# A nanobody on a helical face: lessons from a SprT-like domain protein

One glutamine draws the eye at this site. It sits on a target helix among leucines, a polar side chain in greasy company, and several binder residues meet it at once. The target is a SprT-like domain-containing protein from Endozoicomonadaceae, and the binder is a nanobody, a single antibody domain that makes contact mainly through three loops, CDR1, CDR2 and CDR3. The structures are computed, and so is every verdict on whether a mutation helps, hurts or leaves binding alone; nothing here is measured.

Target sequence: MSSDLHQIQQRVIELYALAEQLLQRSFRKPYLRLDLKGETAGQAWIEKRQLRFNPVLLKENREHFLKQTVAHEVAHLLAYDIHGSRIRAHGREWQSIMTDVFQLPADRCHSYDTHRSGRRQWLYQCRCEGKTIALGTTRHNRYHKGTVYLCTTCKAPLKYYGRVQADSEET

Starting binder sequence: QVQLVESGGGLVQPRGSLRLSCAASGFTGGPYATSWYRQAPGKEREMVSTISSNGRITNYSDSVKGRFTISRDNAKNTVYLHMNSLKPEDTAVYYCNAFFFGGTPWGQGTQVTVSS

Predicted complex (target, then binder):
Amino acid sequence: MSSDLHQIQQRVIELYALAEQLLQRSFRKPYLRLDLKGETAGQAWIEKRQLRFNPVLLKENREHFLKQTVAHEVAHLLAYDIHGSRIRAHGREWQSIMTDVFQLPADRCHSYDTHRSGRRQWLYQCRCEGKTIALGTTRHNRYHKGTVYLCTTCKAPLKYYGRVQADSEET
Amino acid sequence: QVQLVESGGGLVQPRGSLRLSCAASGFTGGPYATSWYRQAPGKEREMVSTISSNGRITNYSDSVKGRFTISRDNAKNTVYLHMNSLKPEDTAVYYCNAFFFGGTPWGQGTQVTVSS
């Protein structure tokens, strides 16, 4: 078993133990795969009892992925097991498992900043609400030396917001 | 480092009451789901009650339902076990443990003795 798959498996075991202790019932644990590509972090396949995860996003965002993303997908399985098929995927049932059972934020979307080739780590804001723009190290250094960059949409100057961290990448 | 410290035990007569406290120190990122366990002489440690981090989910073993109440005060990082209608069979060392990412070690516990 790969080190990455082993870490996911241990987190899944931990989450099921917590759920079983709080809810005082047993649940079937899923089969795990590390075969997703692209920008999708994880998928929960209810009838197959299967969770699929993205190994690239895991490697790039390890701590947050294990803490939050794995829990997100397990919560789908638990919500279905507890409440049946007539629930919304990210409705109150899923949300209550995330917040009340797993003690985690109930963010509806997984949105990791996709770091192509490992560049950028530096987020900037403009006047567009809810938008962040990533700059690479070269542009980041030039910004701190006085270069002004403009948002291509709203034309406002970019202002440094912060460095990308695993805990801050998911919204 | 995270520590959980139990207190509030003592000697009590049957049908009496006690309140146990589980105080957390060194926590970052909490609060966490917390369980009370107990271990009587010559017996294995058993679960007594569990409370979720936000307090919305609680449960109890069958032997204590209706007599014990678990609660928490997250401003104080403390979980309580309110024990009423105590019986001699409740005599044990009581421990708390949290579902922290990575777990917490067992503390020394607090002794509850119910006279017969």

Numbering is sequential along each chain, not an antibody scheme. The glutamine is Gln21 of the target. Its neighbors Leu18 and Leu22 form a nonpolar surface, Arg11 and Glu14 lie further along the chain, and Asp100 and Gln103 supply another polar edge. In the starting model, binder residues Ser35 and Thr50 hydrogen-bond to Gln21, Phe99 lies against it, and Arg56 forms a salt bridge with Asp100.

Each mutant below is compared with the incumbent, the best design so far. The starting design is the first incumbent. Try to guess each outcome before reading on.

## 1. Tyrosine in place of Ala33, histidine in place of Ser35

Both positions are in CDR1. In the incumbent, the backbone of Ala33 hydrogen-bonds to target Gln103, and Ser35 hydrogen-bonds to target Gln21. The mutations put an aromatic ring at each position.

If the binder undergoes this pair of mutations, its complex with the target is predicted to form much less readily, so the starting design remains the incumbent. Neither new side chain can be placed reliably in the model. Bulk is a likely reason, since both rings are far larger than what they replace, but the pair cannot show which mutation does the harm.

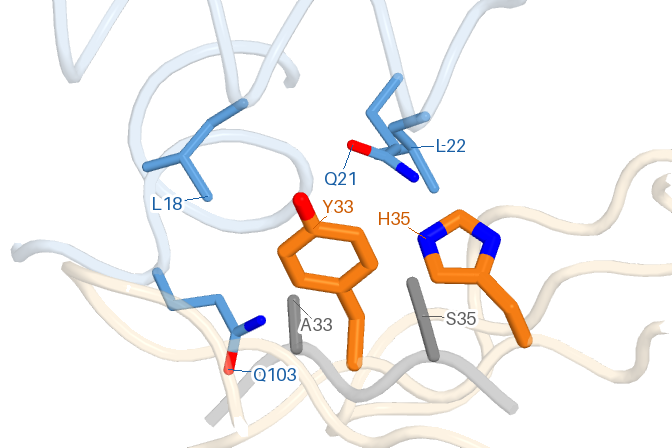
Close-up of tyrosine in place of Ala33 and histidine in place of Ser35, with old side chains gray, new ones orange and target residues Leu18, Gln21, Leu22 and Gln103 blue. The close-ups each come from a single predicted structure, whose polar contacts are dashed; the text follows the consensus of the predictions, so the two can differ.

## 2. Isoleucine in place of Ser35

This mutant changes Ser35 alone, exchanging a small hydroxyl side chain for a branched hydrocarbon. The serine's contact is its hydrogen bond to target Gln21.

With the mutation applied, binding to the target is presumably reduced, and by a large margin. The incumbent stands. The modelled position of Ile35 is not dependable, but isoleucine cannot hydrogen-bond through its side chain, so the polar link to Gln21 is probably lost.

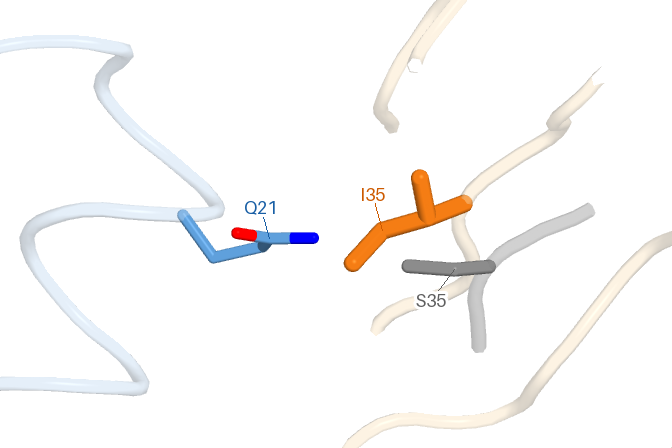
Close-up of isoleucine in place of Ser35, with target residue Gln21.

## 3. Asparagine in place of Thr50

Thr50 opens CDR2. It hydrogen-bonds to target Gln21 and rests against both Gln21 and Leu22, so it offers a polar group and a methyl group together. Asparagine keeps the polarity but has no methyl.

Applied to the incumbent, this mutation is predicted to disfavor binding strongly, and it is not carried forward. No reliable arrangement emerges for Asn50. A plausible reading is that the amide suits the nonpolar surface of Leu22 less well than threonine's methyl does.

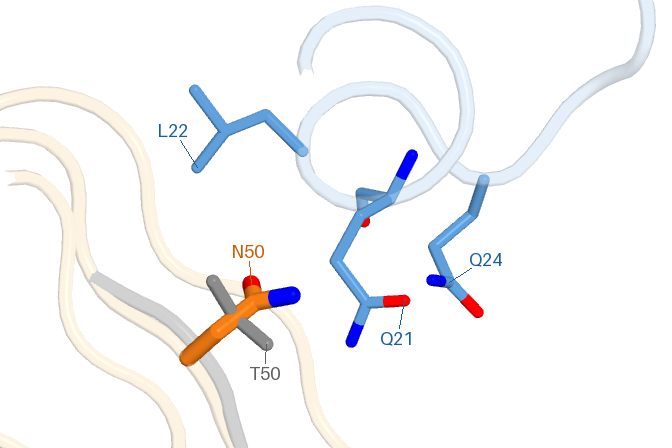
Close-up of asparagine in place of Thr50, laid onto the earlier design's pose, with target residues Gln21, Leu22 and Gln24.

## 4. Threonine in place of Ser35

Here Ser35 gives way to its closest relative: threonine keeps the hydroxyl and adds one methyl group. The contact at stake is again the hydrogen bond to target Gln21.

If this binder is edited in this way, it is expected to bind the target much less strongly, and the incumbent is unchanged. Thr35 retains only a marginal contact with Gln21, and nearby Thr50 loses its own hydrogen bond to the same residue. The added methyl may be enough to disturb this polar cluster, which suggests that a hydroxyl alone does not satisfy the position.

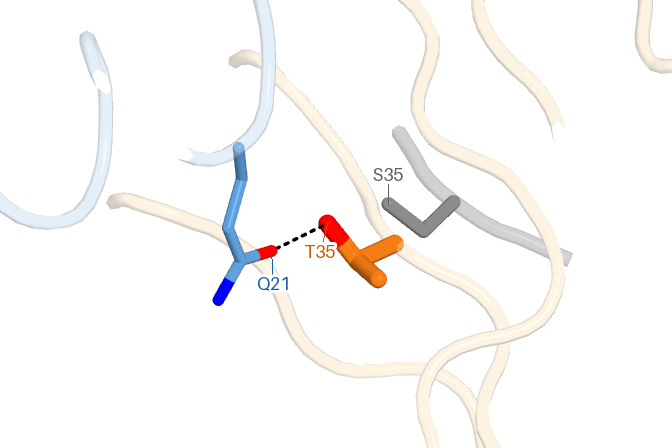
Close-up of threonine in place of Ser35, with target residue Gln21.

## 5. Methionine in place of Ile57

Ile57, in CDR2, lies against target Leu22 and Asp100. Methionine is also nonpolar, but its chain is longer, unbranched and more flexible.

The thing to know about this mutation is that it is predicted to weaken the interaction with the target greatly. The starting design is still the incumbent. The model does not settle on a position for Met57. Since both residues are nonpolar, the difference probably lies in shape and flexibility.

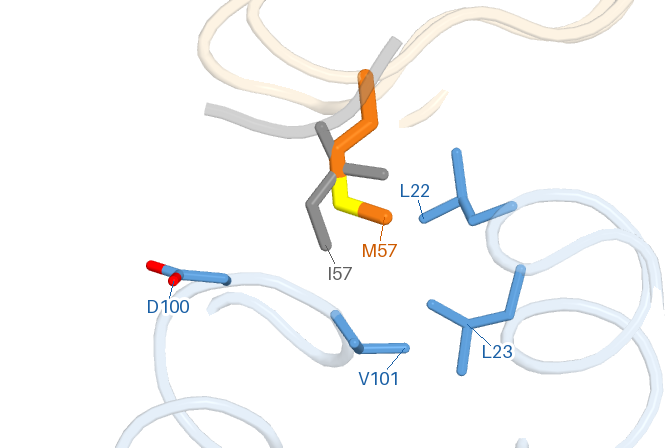
Close-up of methionine in place of Ile57, with target residues Leu22, Leu23, Asp100 and Val101.

## 6. Histidine in place of Asn54

Asn54 in CDR2 hydrogen-bonds to target Asp100. Histidine can also hydrogen-bond, and may carry a positive charge, but it brings a bulkier ring.

The complex formed by the target and this mutant is likely much looser than with the incumbent, which keeps its place. His54 has no well-defined position. Charge would not obviously count against histidine beside an aspartate, so the size of the ring is the likelier problem.

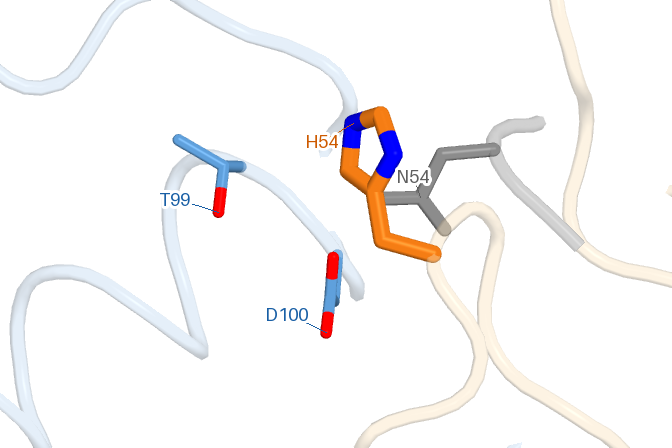
Close-up of histidine in place of Asn54, with target residues Thr99 and Asp100.

## 7. Methionine in place of Phe99, tyrosine in place of Phe101

Both residues belong to CDR3. Phe99 lies against target Leu18 and Gln21, and its backbone hydrogen-bonds to Gln103. Phe101 rests against Arg11. One mutation removes a ring; the other adds a hydroxyl to one.

If the binder undergoes both mutations, its complex is predicted to form far less readily, and neither is kept. Yet the new contacts look respectable: Met99 touches Leu18, Gln21 and Leu22, and Tyr101 hydrogen-bonds to Arg11. Against that, the backbone link from position 99 to Gln103 disappears, as do Thr50's contacts with Gln21. Those losses may outweigh the gains, though the two mutations cannot be judged separately.

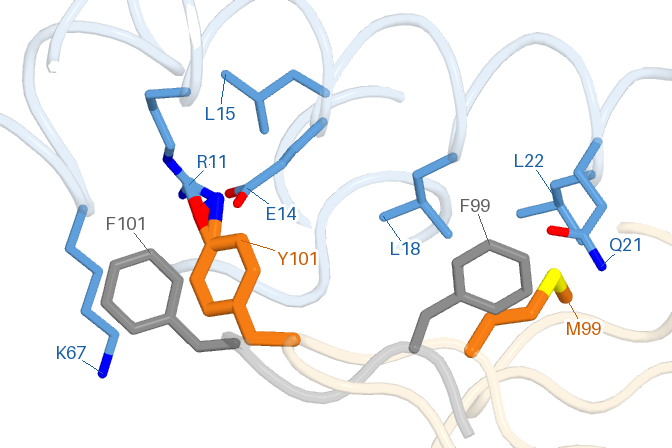
Close-up of methionine in place of Phe99 and tyrosine in place of Phe101, with target residues Arg11, Glu14, Leu15, Leu18, Gln21, Leu22 and Lys67.

## 8. Aspartate in place of Gly102

Gly102, in CDR3, has no side chain; its backbone hydrogen-bonds to target Glu14. The mutation adds a negatively charged group.

With aspartate here, binding to the target is presumably reduced, again by a large margin, and the incumbent survives. Asp102 cannot be positioned with any certainty. The simplest inference is repulsion, because the new negative charge arrives near the negative charge of Glu14.

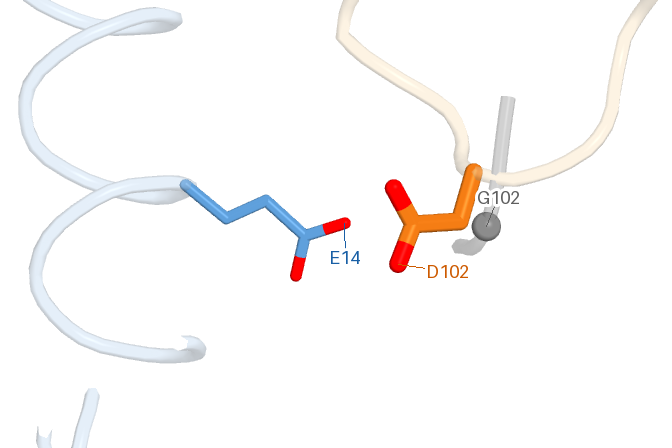
Close-up of aspartate in place of Gly102, laid onto the earlier design's pose, with target residue Glu14.

## 9. Isoleucine in place of Ser52

Ser52 is a small CDR2 residue resting against target Leu22. Isoleucine is nonpolar, as that leucine is, but considerably larger.

Applied to the incumbent, this mutation is predicted to disfavor binding strongly, and it is dropped. The model offers no settled position for Ile52. Matching nonpolar with nonpolar evidently does not suffice here; there may simply be too little room.

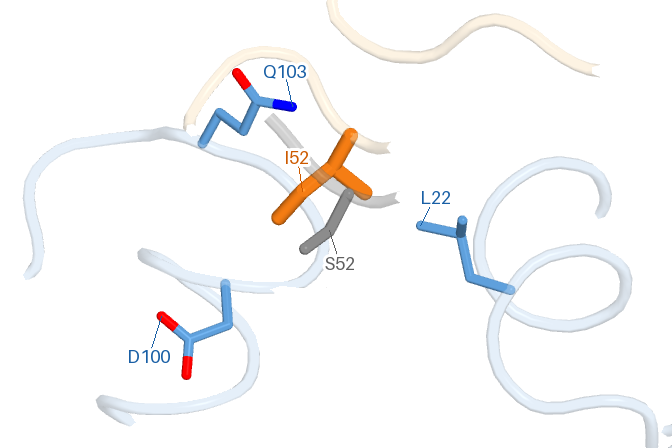
Close-up of isoleucine in place of Ser52, with target residues Leu22, Asp100 and Gln103.

## 10. Tryptophan in place of Ala33

Ala33 of CDR1 returns, this time alone. Its backbone hydrogen-bonds to target Gln103, and its side chain is a single methyl. Tryptophan is the largest side chain available.

If this binder is edited in this way, it is expected to bind the target much less strongly. The incumbent remains the starting design. Where Trp33 would sit is unclear, and its bulk is the probable obstacle.

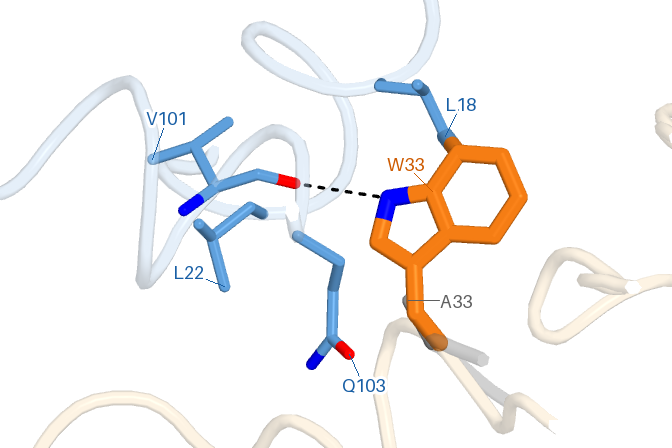
Close-up of tryptophan in place of Ala33, with target residues Leu18, Leu22, Val101 and Gln103.

## 11. Glutamate in place of Ser52

Ser52 again, resting against target Leu22. Glutamate is longer and negatively charged.

The thing to know about this mutation is that it is predicted to weaken the interaction with the target severely; the incumbent holds. Glu52 finds no dependable position. A charged group gains nothing from a leucine, and the extra length may be as unwelcome as isoleucine's bulk.

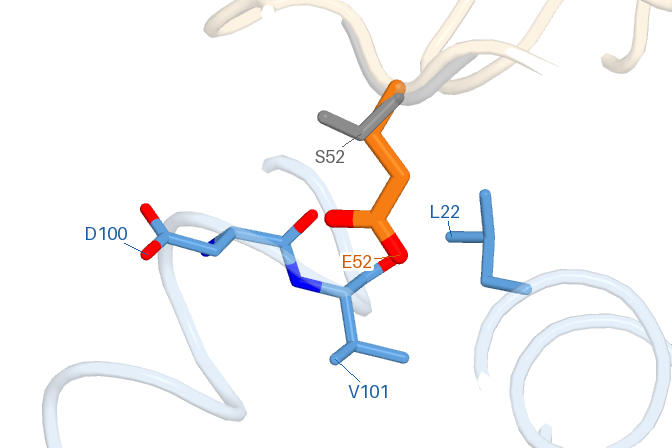
Close-up of glutamate in place of Ser52, laid onto the earlier design's pose, with target residues Leu22, Asp100 and Val101.

## 12. Leucine in place of Tyr32, methionine in place of Phe99

Tyr32, in CDR1, makes only a glancing contact with target Gln103. Phe99, in CDR3, lies against Leu18 and Gln21, with its backbone hydrogen-bonded to Gln103. Both aromatic rings are replaced by flexible nonpolar chains.

The complex formed by the target and this mutant is likely tighter than with the incumbent, a plain improvement. It becomes the new incumbent, carrying both mutations forward. Leu32 now rests against Leu18 and Gln103, and its backbone hydrogen-bonds to Gln103; Met99 reaches Ala17, Leu18 and Gln21. Thr50 loses its contacts with Gln21, so that hydrogen bond is not indispensable. Better nonpolar contact with Leu18 may help, but the credit belongs to the pair. Methionine at 99 is evidently tolerable in this company, whatever went wrong in mutant 7.

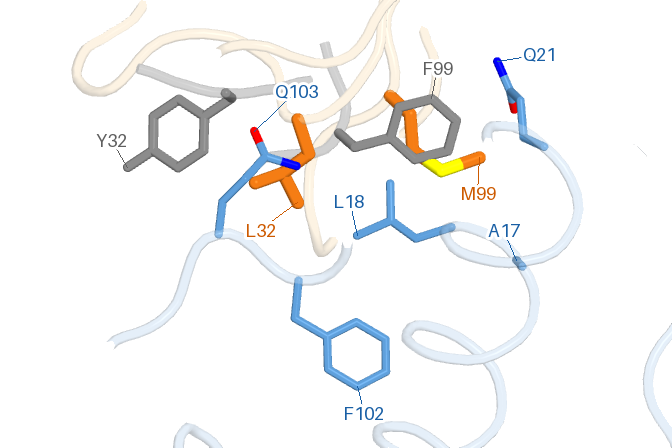
Close-up of methionine in place of Phe99 and leucine in place of Tyr32, with target residues Ala17, Leu18, Gln21, Phe102 and Gln103.

## 13. Isoleucine in place of Arg56

Arg56, in CDR2, forms a salt bridge with target Asp100 and lies against it. Isoleucine has no charge.

If the binder undergoes this mutation, its complex is predicted to form much less readily, so the arginine stays in the incumbent. Ile56 has no trustworthy position. The likely cause is the loss of the positive charge that answers Asp100.

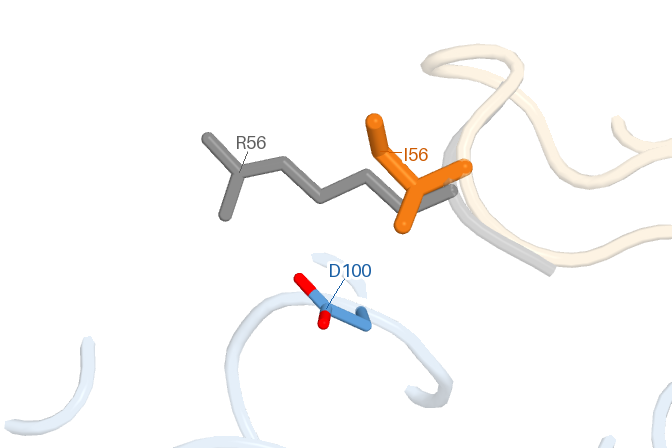
Close-up of isoleucine in place of Arg56, laid onto the earlier design's pose, with target residue Asp100.

## 14. Lysine in place of Ser52, histidine in place of Phe101

Ser52 rests against target Leu22. Phe101 of CDR3 now lies against Arg11, Glu14, Leu15 and Leu18. Lysine brings length and positive charge; histidine is a smaller, more polar ring than phenylalanine.

With both mutations applied, binding is presumably reduced by a wide margin, and the incumbent from mutant 12 is retained. Neither new residue is placed reliably. Lysine may be too large for position 52, and histidine may be a poorer partner for the leucines, but the blame cannot be divided.

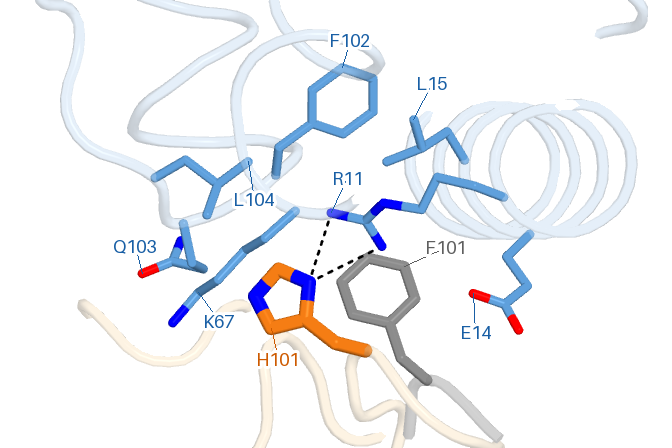
Close-up of histidine in place of Phe101, with target residues Arg11, Glu14, Leu15, Lys67, Phe102, Gln103 and Leu104.

## 15. Aspartate in place of Gly29

Gly29, in CDR1, has no lasting contact with the target. The mutation gives it a negatively charged side chain.

Applied to the incumbent, this mutation is predicted to favor binding plainly, and Asp29 is carried forward in a new incumbent. Asp29 itself makes no steady contact either. Elsewhere, the backbone of Gly102 gains a hydrogen bond to target Glu14, while Phe101 gives up Leu15 and Leu18. These contacts do not really explain the improvement.

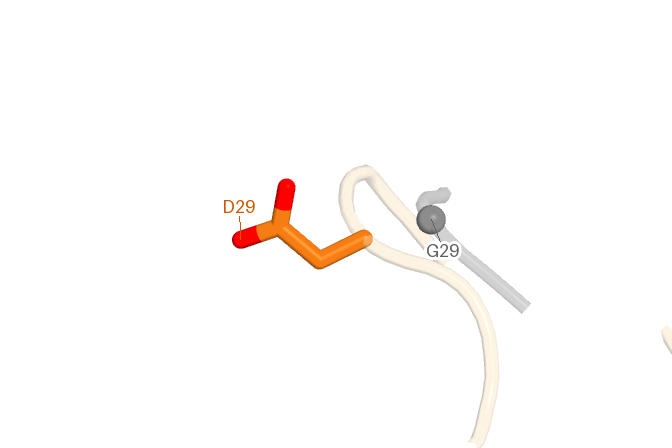
Close-up of aspartate in place of Gly29, with no target residue close enough to be drawn.

## 16. Isoleucine in place of Ala33, arginine in place of Ser53

Ala33 now rests against target Leu22. Ser53, in CDR2, hydrogen-bonds to Gln103 through both its backbone and its side chain. The mutations enlarge both residues, and one adds a positive charge.

If this binder is edited in this way, it is expected to bind the target much less strongly, and the incumbent is kept. Ile33 actually touches more of the target, reaching Leu18, Gln21 and Leu22. Arg53, however, keeps only the backbone bond to Gln103, and the backbone bond from Gly102 to Glu14 is lost. Those lost polar links may matter more than the added nonpolar contact, though the pair leaves the cause shared.

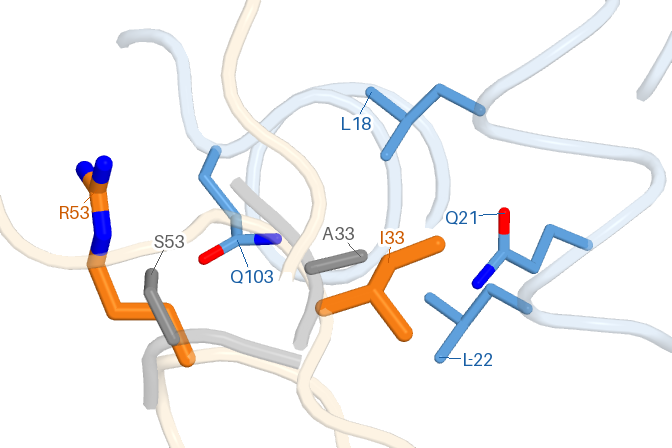
Close-up of isoleucine in place of Ala33 and arginine in place of Ser53, with target residues Leu18, Gln21, Leu22 and Gln103.

## 17. Aspartate in place of Ser53

Ser53 is changed alone, with its paired hydrogen bonds to target Gln103 at stake. Aspartate is somewhat larger and negatively charged.

The thing to know about this mutation is that it is predicted to weaken the interaction with the target greatly. The incumbent still has serine here. Asp53 has no reliable position; a charge probably suits this spot, beside a neutral glutamine, less well than a small hydroxyl.

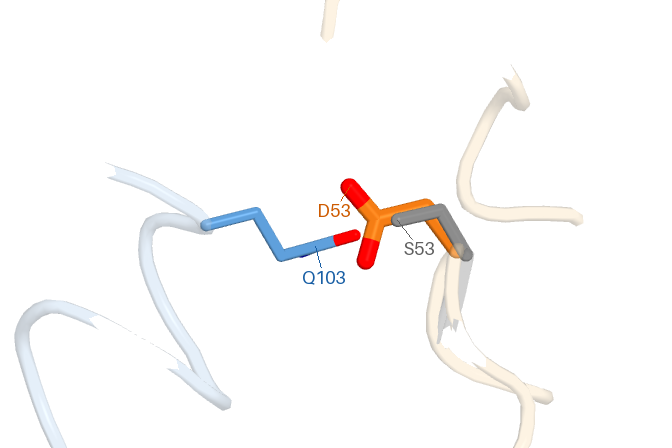
Close-up of aspartate in place of Ser53, laid onto the earlier design's pose, with target residue Gln103.

## 18. Serine in place of Leu32

Leu32, in CDR1, lies against target Leu18 and Gln103, and its backbone hydrogen-bonds to Gln103. Serine is smaller and polar.

The complex formed by the target and this mutant is likely tighter than with the incumbent, again a plain gain, and Ser32 is adopted. It still touches Leu18 and Gln103, and its side chain now hydrogen-bonds to the backbone of Phe102. Asp29 also gains a salt bridge with Lys67, and Phe101 reaches Leu66. A small polar residue may fit this mixed surface better than leucine does.

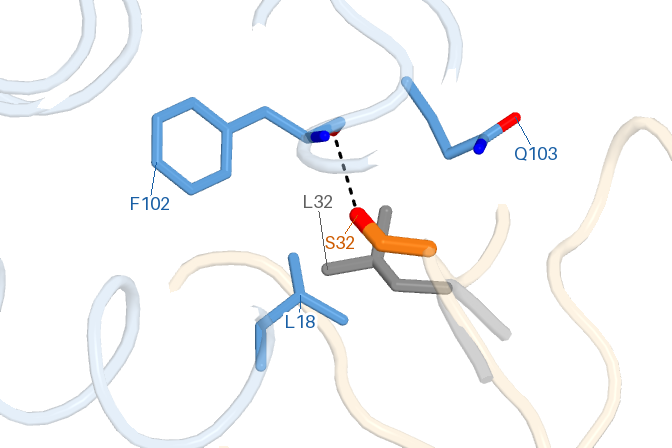
Close-up of serine in place of Leu32, with target residues Leu18, Phe102 and Gln103.

## The final design

The last incumbent is the best design overall. It differs from the start by aspartate in place of Gly29, serine in place of Tyr32 and methionine in place of Phe99, and its predicted binding is far better.

Final binder sequence: QVQLVESGGGLVQPRGSLRLSCAASGFTDGPSATSWYRQAPGKEREMVSTISSNGRITNYSDSVKGRFTISRDNAKNTVYLHMNSLKPEDTAVYYCNAMFFGGTPWGQGTQVTVSS

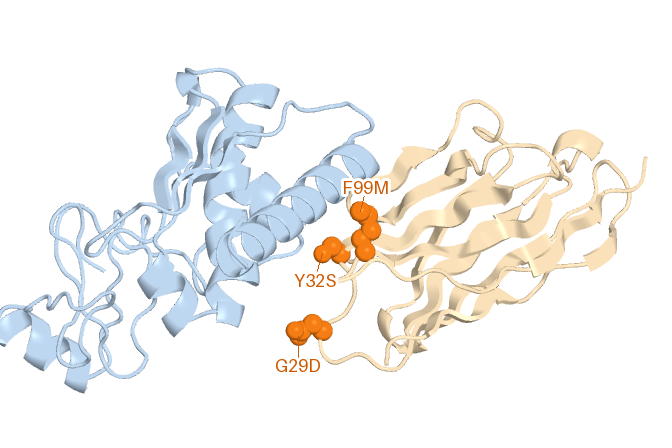
The whole final complex, target pale blue and binder pale orange, with the side chains that differ from the start as orange spheres.

## What this target wants from a binder

The predictions favor small residues in the middle of the interface. Ser35 is the clearest case: threonine and isoleucine each fail alone, and histidine fails in company. Ser52, against Leu22, tolerates neither isoleucine nor glutamate, and lysine fails alongside another change. Ala33 rejects tryptophan, while tyrosine and isoleucine there fail only in pairs. Avoid bulk at all three.

Around Asp100, they favor Arg56 for its positive charge and Asn54 for its compact polarity. Ile57 should stay branched and nonpolar, and Thr50 is preferred to asparagine. Near Gln103, Ser53 should remain small and neutral: aspartate fails alone, arginine only in a pair.

In CDR3, Gly102 should stay free of negative charge beside Glu14. Methionine at 99 is part of the best design, but it has never been tested alone. Phe101 is worth keeping, with the caution that both of its replacements came with other mutations.

At the CDR1 edge, the predictions favor Ser32, which reaches the backbone of Phe102, and Asp29, which can pair with Lys67. The broader lesson is that more contact is not always better: a larger side chain may touch more of the target and still cost the binder the polar links around it.